# Side-chain recognition between a minibinder and a glyoxalase-family protein

The target was a glyoxalase/fosfomycin resistance/dioxygenase domain-containing protein from Micromonosporaceae: MTLALWAPFEVADLAAAKAFYSSLGLPVIDSFPGGLVFGVGPSGRIELVQTPPTGHPAHAIEFPTWGEVDRLGGGSVFPRGHYGFVTADPDGNRLLIWSEARA

The starting binder had 83 residues: PRRKKIKATVDGEEYNAVYVYVGDDIEIQANVAADSAEEAEEIGEKAADEVLEQIGENAERSKPTQVFPLKGDFAVLVVYRRQ

Here is the predicted structure of the unmutated complex.
Amino acid sequence: MTLALWAPFEVADLAAAKAFYSSLGLPVIDSFPGGLVFGVGPSGRIELVQTPPTGHPAHAIEFPTWGEVDRLGGGSVFPRGHYGFVTADPDGNRLLIWSEARA
Amino acid sequence: PRRKKIKATVDGEEYNAVYVYVGDDIEIQANVAADSAEEAEEIGEKAADEVLEQIGENAERSKPTQVFPLKGDFAVLVVYRRQ
Repeated sequence: MTLALWAPFEVADLAAAKAFYSSLGLPVIDSFPGGLVFGVGPSGRIELVQTPPTGHPAHAIEFPTWGEVDRLGGGSVFPRGHYGFVTADPDGNRLLIWSEARA
Repeated sequence: PRRKKIKATVDGEEYNAVYVYVGDDIEIQANVAADSAEEAEEIGEKAADEVLEQIGENAERSKPTQVFPLKGDFAVLVVYRRQ
């Protein structure tokens, strides 16, 4: 059971990026210090992170609970309370597996 | 395989991390807050090096560090090849 697919983008100017993604008709559905989240239908998430671009952001898959993350390999807590770990498919493509909710 | 939880201390600050053995590699992820991916990378690499020291493996970094943003935080992945 999965909750959402996340596509993070590193952006230098958050206000300019916000205007761009809003112009595509996407709603802002969440925010955090230095970033915004746009919804793409019920299960898509575009995350904007205000930081100088340094590499290719990896995709993330959000699951409903920490228990799901633990069944998939187990994670650790981020400073803001997220819970997750980075894995790779057989071809080495990286995915962040994570959850926001303990239960 | 299941990741193992561990903590690293960098300049007096504690960071949560996980590690896993993948063949001859050790993958170490540090979960950090930072104001940029560049800062996260710096902190996370130090934390991962500390984890490597704690687990006592003779290994060297074998791939470029990767940084994964997540809602104000970053997962910093450092891969080491056992010698």

Nothing was measured experimentally; all structures and binding effects were computed.

The site lay largely on target strands, with nonpolar surface at Trp6, Phe78, Val86, Leu96 and Trp98. Binder residues 68–73, running from strand 5 through a loop into strand 6, covered this surface, while binder Gln29 and Asn31 on strand 3 hydrogen-bonded to exposed target backbone. Each mutant was compared with the template, meaning the best design up to that point.

## 1. K5N+Q29L+N31I

K5N+Q29L+N31I ranked far lower than the starting design and was discarded. Binder Gln29 had hydrogen-bonded to the backbone of target Gly84 and Val86, and binder Asn31 to that of Ser76 and Val77. Leucine and isoleucine still touched the target but had no polar groups to replace those bonds, a likely cost. On strand 1, binder Asn5 also lost the lysine's contact with target Tyr83.

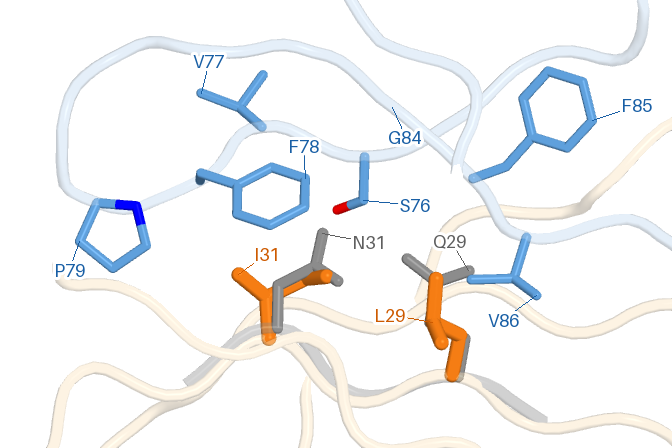
N31I and Q29L near target Ser76, Val77, Gly84 and Val86, with old side chains gray, new ones orange and target residues blue. Dashes in these pictures mark polar contacts in a single prediction; the description keeps to bonds found in a majority of the models.

## 2. K71G+F74L+A75S

K71G+F74L+A75S was predicted to weaken binding greatly and was not kept. In the binder loop, Lys71 had rested against target Trp6 and His82 and formed salt bridges with Asp30 and Glu100. Glycine retained only a backbone hydrogen bond to target Glu47. Both strand 6 substitutions stayed near target Phe78 with little change in contacts, so the emptied loop position was a plausible, though unisolated, cause.

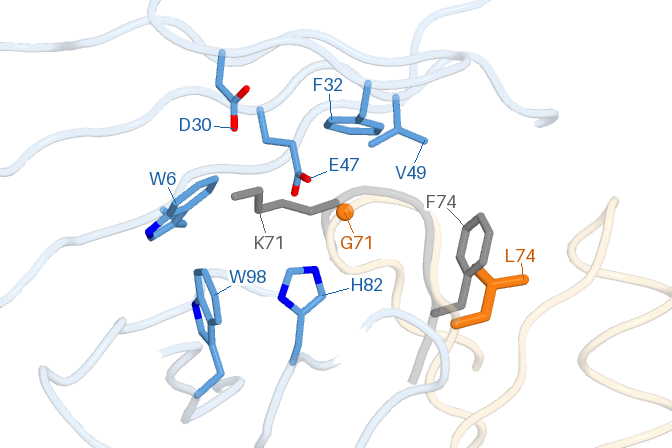
K71G and F74L with target Trp6, Asp30, Val49 and His82.

## 3. R3W+S36M+L70E

R3W+S36M+L70E was expected to be a much weaker binder, and the template stood. No reliable bound arrangement emerged. Binder Leu70 had nestled among target Phe78, His82, Leu96 and Trp98, probably poor surroundings for a carboxylate. Binder Arg3 had hydrogen-bonded to the backbone of target Val86, so its replacement may also have mattered, whereas binder Ser36 was peripheral.

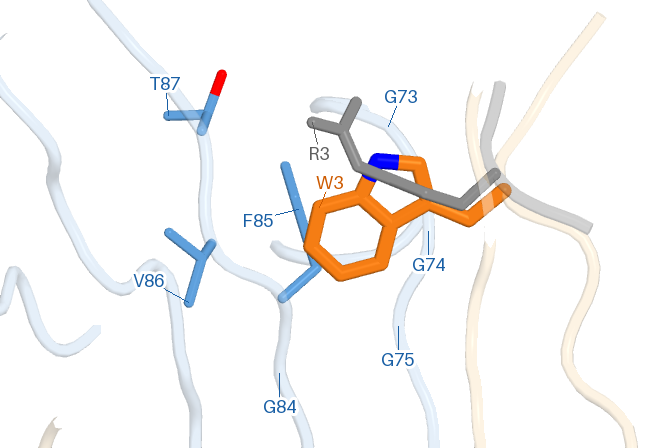
R3W superimposed on the template's pose, near target Gly73, Phe85 and Val86.

## 4. F74Y

F74Y left predicted binding essentially unchanged and was not adopted. On binder strand 6, Phe74 only grazed target Val49 and Phe78, and tyrosine added an equally faint contact with Thr51. The hydroxyl apparently found room but no useful partner.

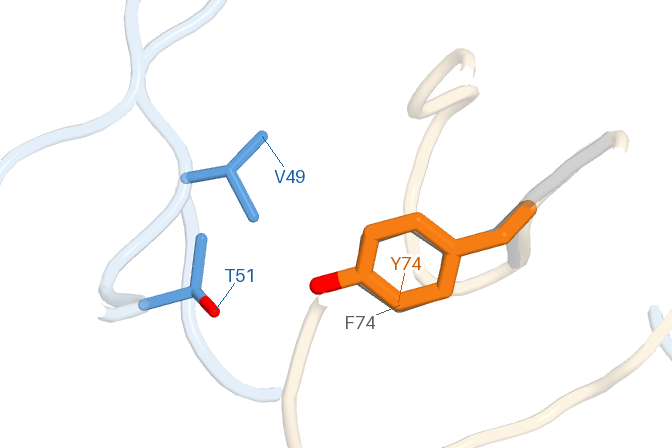
F74Y beside target Val49 and Thr51.

## 5. Q29R+L70F+K71L

With Q29R+L70F+K71L, the design ranked far lower and was rejected. Its placement on the target was too uncertain to read new contacts. The substitutions removed the binder's backbone-binding amide at 29, enlarged the well-surrounded Leu70 and neutralized Lys71, and their effects could not be separated.

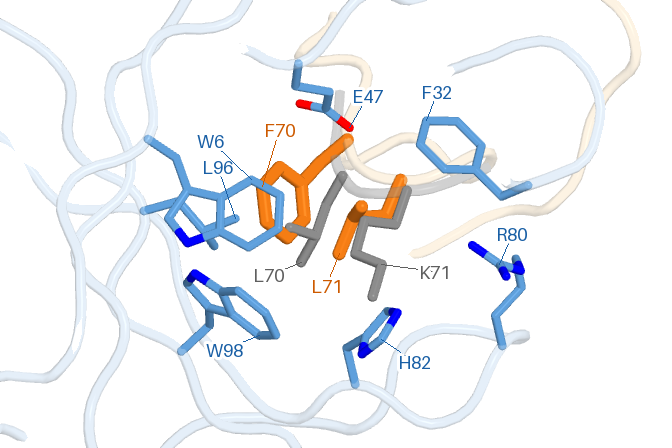
K71L and L70F with target Trp6, His82, Leu96 and Trp98.

## 6. F68Q

F68Q was predicted to strengthen binding, and this mutant became the template. On binder strand 5, Phe68 had lain against target Ala58, Val86 and Arg94. Glutamine kept the first two contacts, reached target Pro57 and Leu96, and hydrogen-bonded to the Ala58 backbone. Neighboring binder Pro69 also gained contact with target Pro57. A flexible side chain with a polar tip evidently suited this spot, probably because it could both pack and satisfy a backbone group, which a phenyl ring cannot.

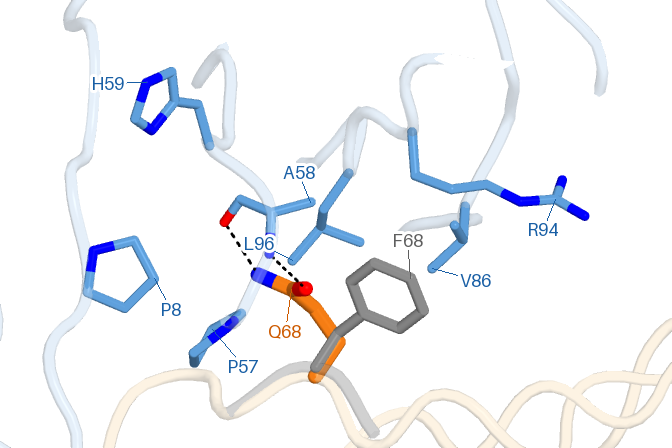
F68Q among target Pro57, Ala58, Val86 and Leu96.

## 7. Q68E

Q68E ranked about level with the new template, so glutamine stayed. Binder Glu68 lost contact with target Leu96 but preserved the other packing and the hydrogen bond to the Ala58 backbone. This suggested that the shared shape and polar contact mattered more than charge.

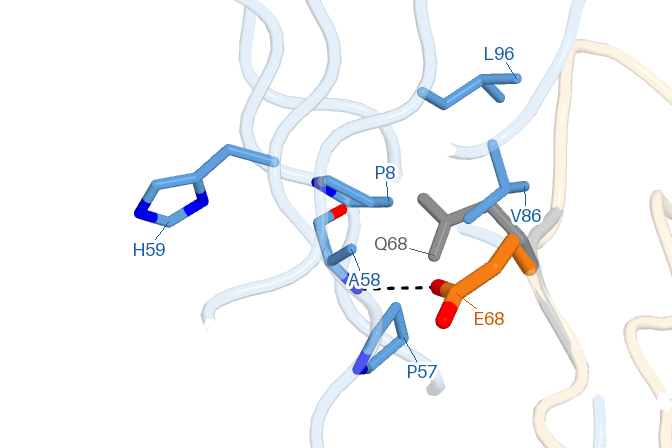
Q68E with target Pro57, Ala58, Val86 and Leu96.

## 8. R2G+N31E+Q66E

The mutant R2G+N31E+Q66E was expected to be a weaker binder and was set aside. Binder Glu31 still lay against target Ser76, Val77 and Phe78, but the asparagine's bonds to the backbone disappeared, perhaps because a carboxylate cannot donate hydrogen bonds. Binder Glu66 gained a salt bridge to target Arg94 without rescuing the combination. Binder Arg2 had made only glancing contact in this template.

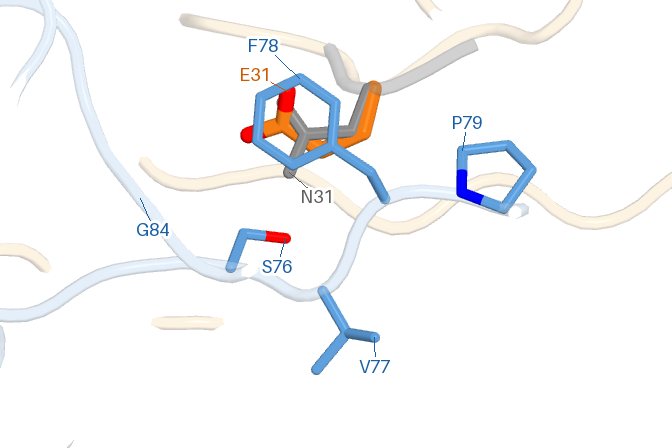
N31E beside target Ser76, Val77 and Phe78.

## 9. A37S

A37S made no appreciable difference to predicted binding and was not retained. On binder helix 1, serine kept the main-chain hydrogen bond to target Thr51, added a hydrogen bond to Glu10 and touched Thr54. Meanwhile, binder Pro69 lost contact with target Pro8. The new bond may have done little more than replace bonds to water.

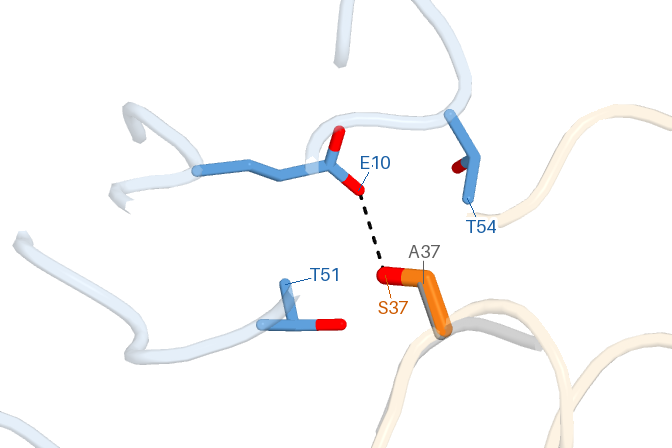
A37S with target Glu10, Thr51 and Thr54.

## 10. N16E+A37R+K71I

N16E+A37R+K71I ranked higher, and all three substitutions joined F68Q in the template. Binder Arg37 formed a salt bridge with target Glu10, lay along Thr54 and Gly55, and hydrogen-bonded to Thr54 and the Pro52 backbone. Its length and guanidinium group allowed contacts unavailable to alanine.

Binder Ile71 gave up the lysine's salt bridges but added target Trp98 to its contacts with Trp6, Phe32 and His82, an aromatic setting that plausibly suited a branched hydrocarbon. On strand 2, binder Glu16 lost the asparagine's bond to the backbone of target Val77. No single substitution could be credited with the gain.

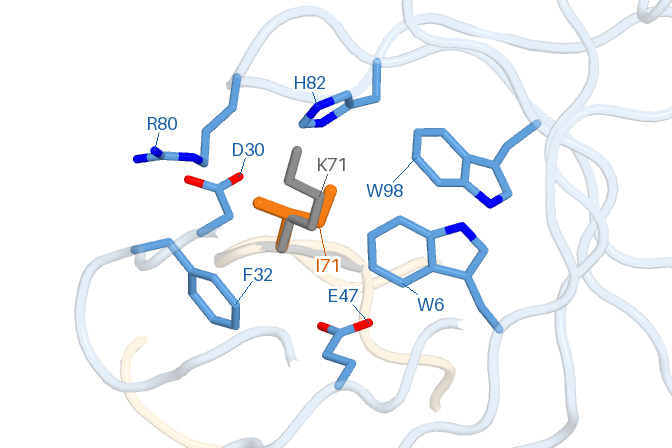
K71I among target Trp6, Phe32, His82 and Trp98.

## 11. R2T+Q29W+N31L

R2T+Q29W+N31L was predicted to weaken binding sharply and was dropped. Binder Trp29 leaned on target Val86 and Arg94, and binder Leu31 on target Ser76 and Phe78, but neither reproduced the amides' bonds to the backbone. Binder Thr2 lost contact with target Asp70, and binder Arg3 no longer bonded to target Val86. As in the first mutant, nonpolar packing seemed a poor exchange for the hydrogen bonds of strand 3.

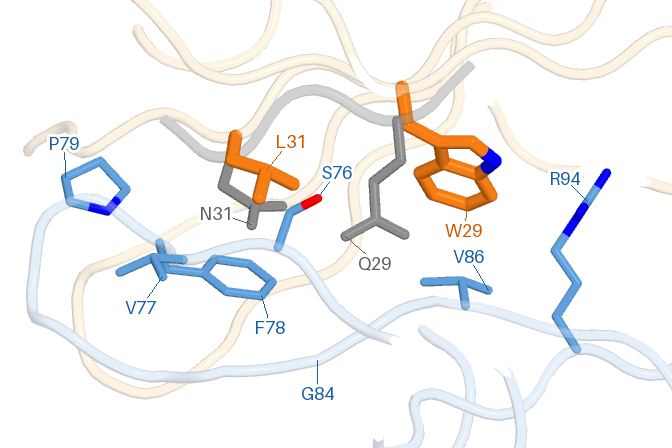
N31L and Q29W with target Ser76, Phe78, Val86 and Arg94.

## 12. N31Q+S36A+G72E

For N31Q+S36A+G72E, a much weaker binder was expected, and the template was unchanged. Binder Gln31 touched target Phe78 but failed to bond to Ser76 and Val77, and binder Gln29 lost its bond to target Gly84. Binder loop positions 36 and 72 had little target contact before or after. An extra methylene may have misplaced the amide, although replacing Gly72 could also have strained the binder loop.

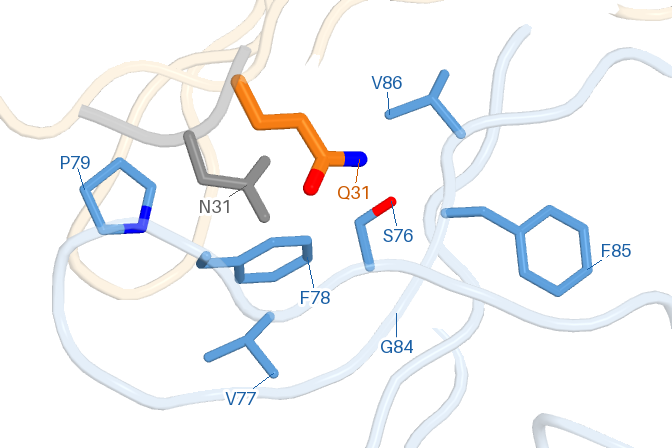
N31Q near target Ser76, Val77, Phe78 and Gly84.

## 13. N31K+P69K+D73A

N31K+P69K+D73A ranked far below the template and went no further. The complex could not be modelled with confidence. Besides replacing binder Asn31, the mutant put a charge where binder Pro69 had met nonpolar target Pro8, Val49 and Pro57. It also truncated binder Asp73, which had hydrogen-bonded to the backbone of target Arg80. Any of these could have contributed.

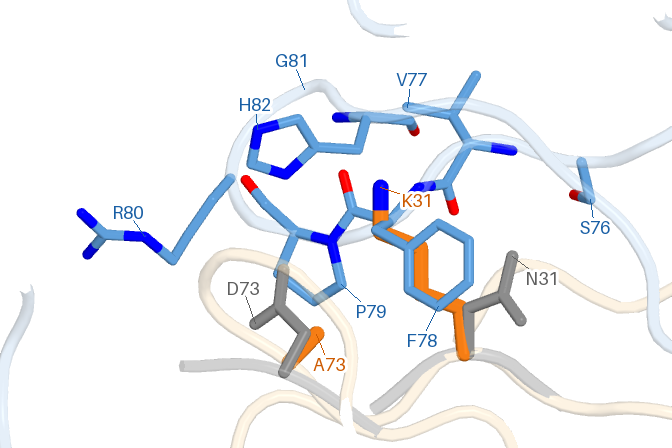
N31K and D73A superimposed on the template's pose, near target Val77, Phe78 and Arg80.

## 14. R37Y+S62T+I71K

R37Y+S62T+I71K was predicted to weaken binding substantially and was not carried forward. Binder Tyr37 hydrogen-bonded to target Glu10 but lacked the arginine's salt bridge and its bonds to Thr51, Pro52 and Thr54. Binder Lys71 recovered its salt bridges while losing target Trp98, and binder position 62 had no lasting contact in either form. The result supported the binder's Arg37 and Ile71 as a pair without showing which mattered more.

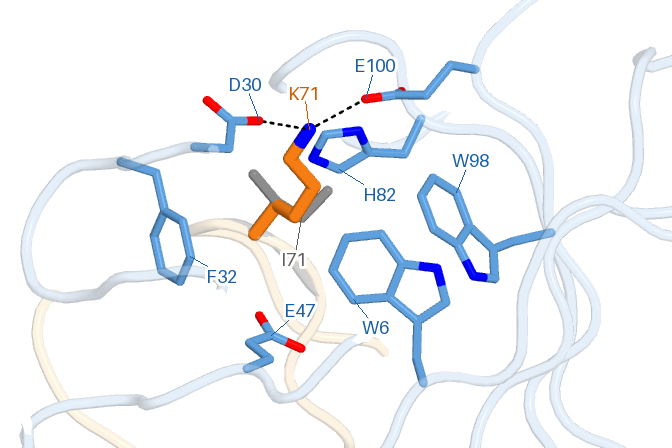
I71K with target Trp6, Asp30, Trp98 and Glu100.

## 15. R2Q+L70W+G72N

The combination R2Q+L70W+G72N ranked much lower and was discarded. No dependable binding geometry was found. Tryptophan may have been too large for the space binder Leu70 occupied beside target His82, Leu96 and Trp98, although the changes at binder Arg2 and Gly72 clouded that reading.

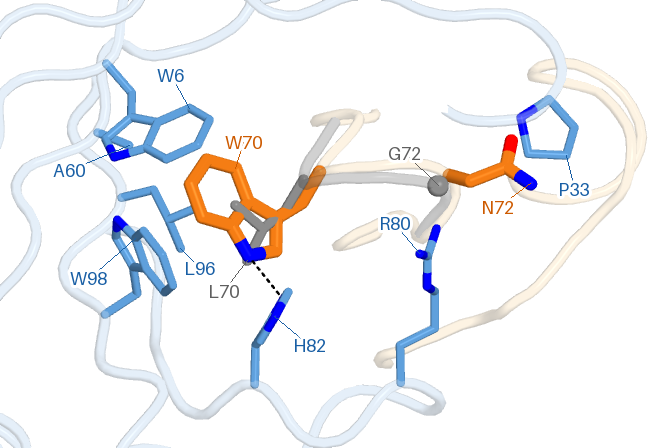
L70W and G72N with target Arg80, His82, Leu96 and Trp98.

## 16. E16M+A17D+A75K

E16M+A17D+A75K was expected to be a far weaker binder, leaving the template in place. Its position on the target remained unresolved. Binder residues 16 and 17 had only skimmed the target around Ser76, whereas binder Ala75 sat against target Phe78. A long, charged lysine may have crowded that contact, though an effect of Asp17 on the binder's own fold was also possible.

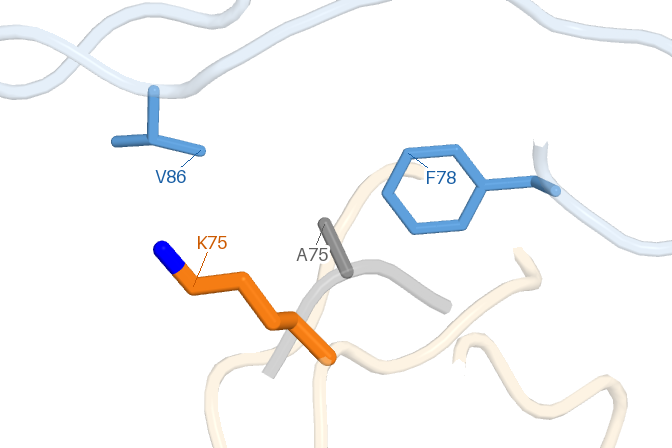
A75K beside target Phe78 and Val86.

## The resulting design and the target's preferences

The best design carried N16E+A37R+F68Q+K71I and ranked far higher than the start: PRRKKIKATVDGEEYEAVYVYVGDDIEIQANVAADSREEAEEIGEKAADEVLEQIGENAERSKPTQVQPLIGDFAVLVVYRRQ

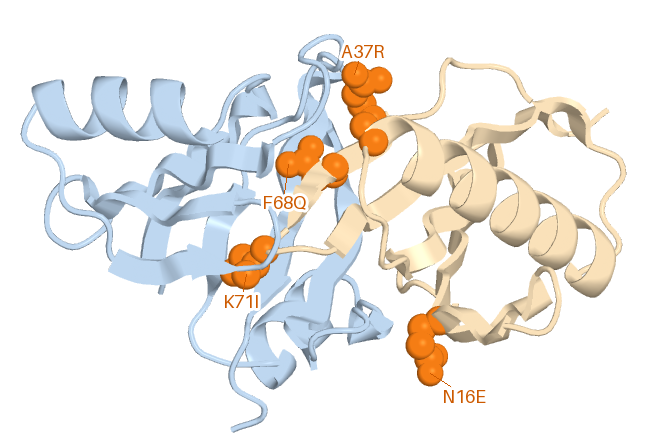
The final complex, with the target pale blue, the binder pale orange and side chains that differed from the start as orange spheres.

The predictions favored polar side chains that reached the target's backbone: binder Gln29 at target Gly84 and Val86, binder Asn31 at target Ser76 and Val77, and glutamine or glutamate at binder position 68 beside target Ala58. They also favored binder Leu70 and Ile71 against the aromatic surface around target Trp98, and a long cation, binder Arg37, beside target Glu10. Of these preferences, only that at 68 was isolated by single substitutions. Binder Arg3, Pro69, Asp73 and the small Ala75 supplied further contacts that appeared worth preserving.

The combinations to avoid, on these predictions, were those that replaced either strand 3 amide, even conservatively, put charge or an aromatic ring at binder position 70, removed the side chain at 71, or introduced lysine at 69 or 75.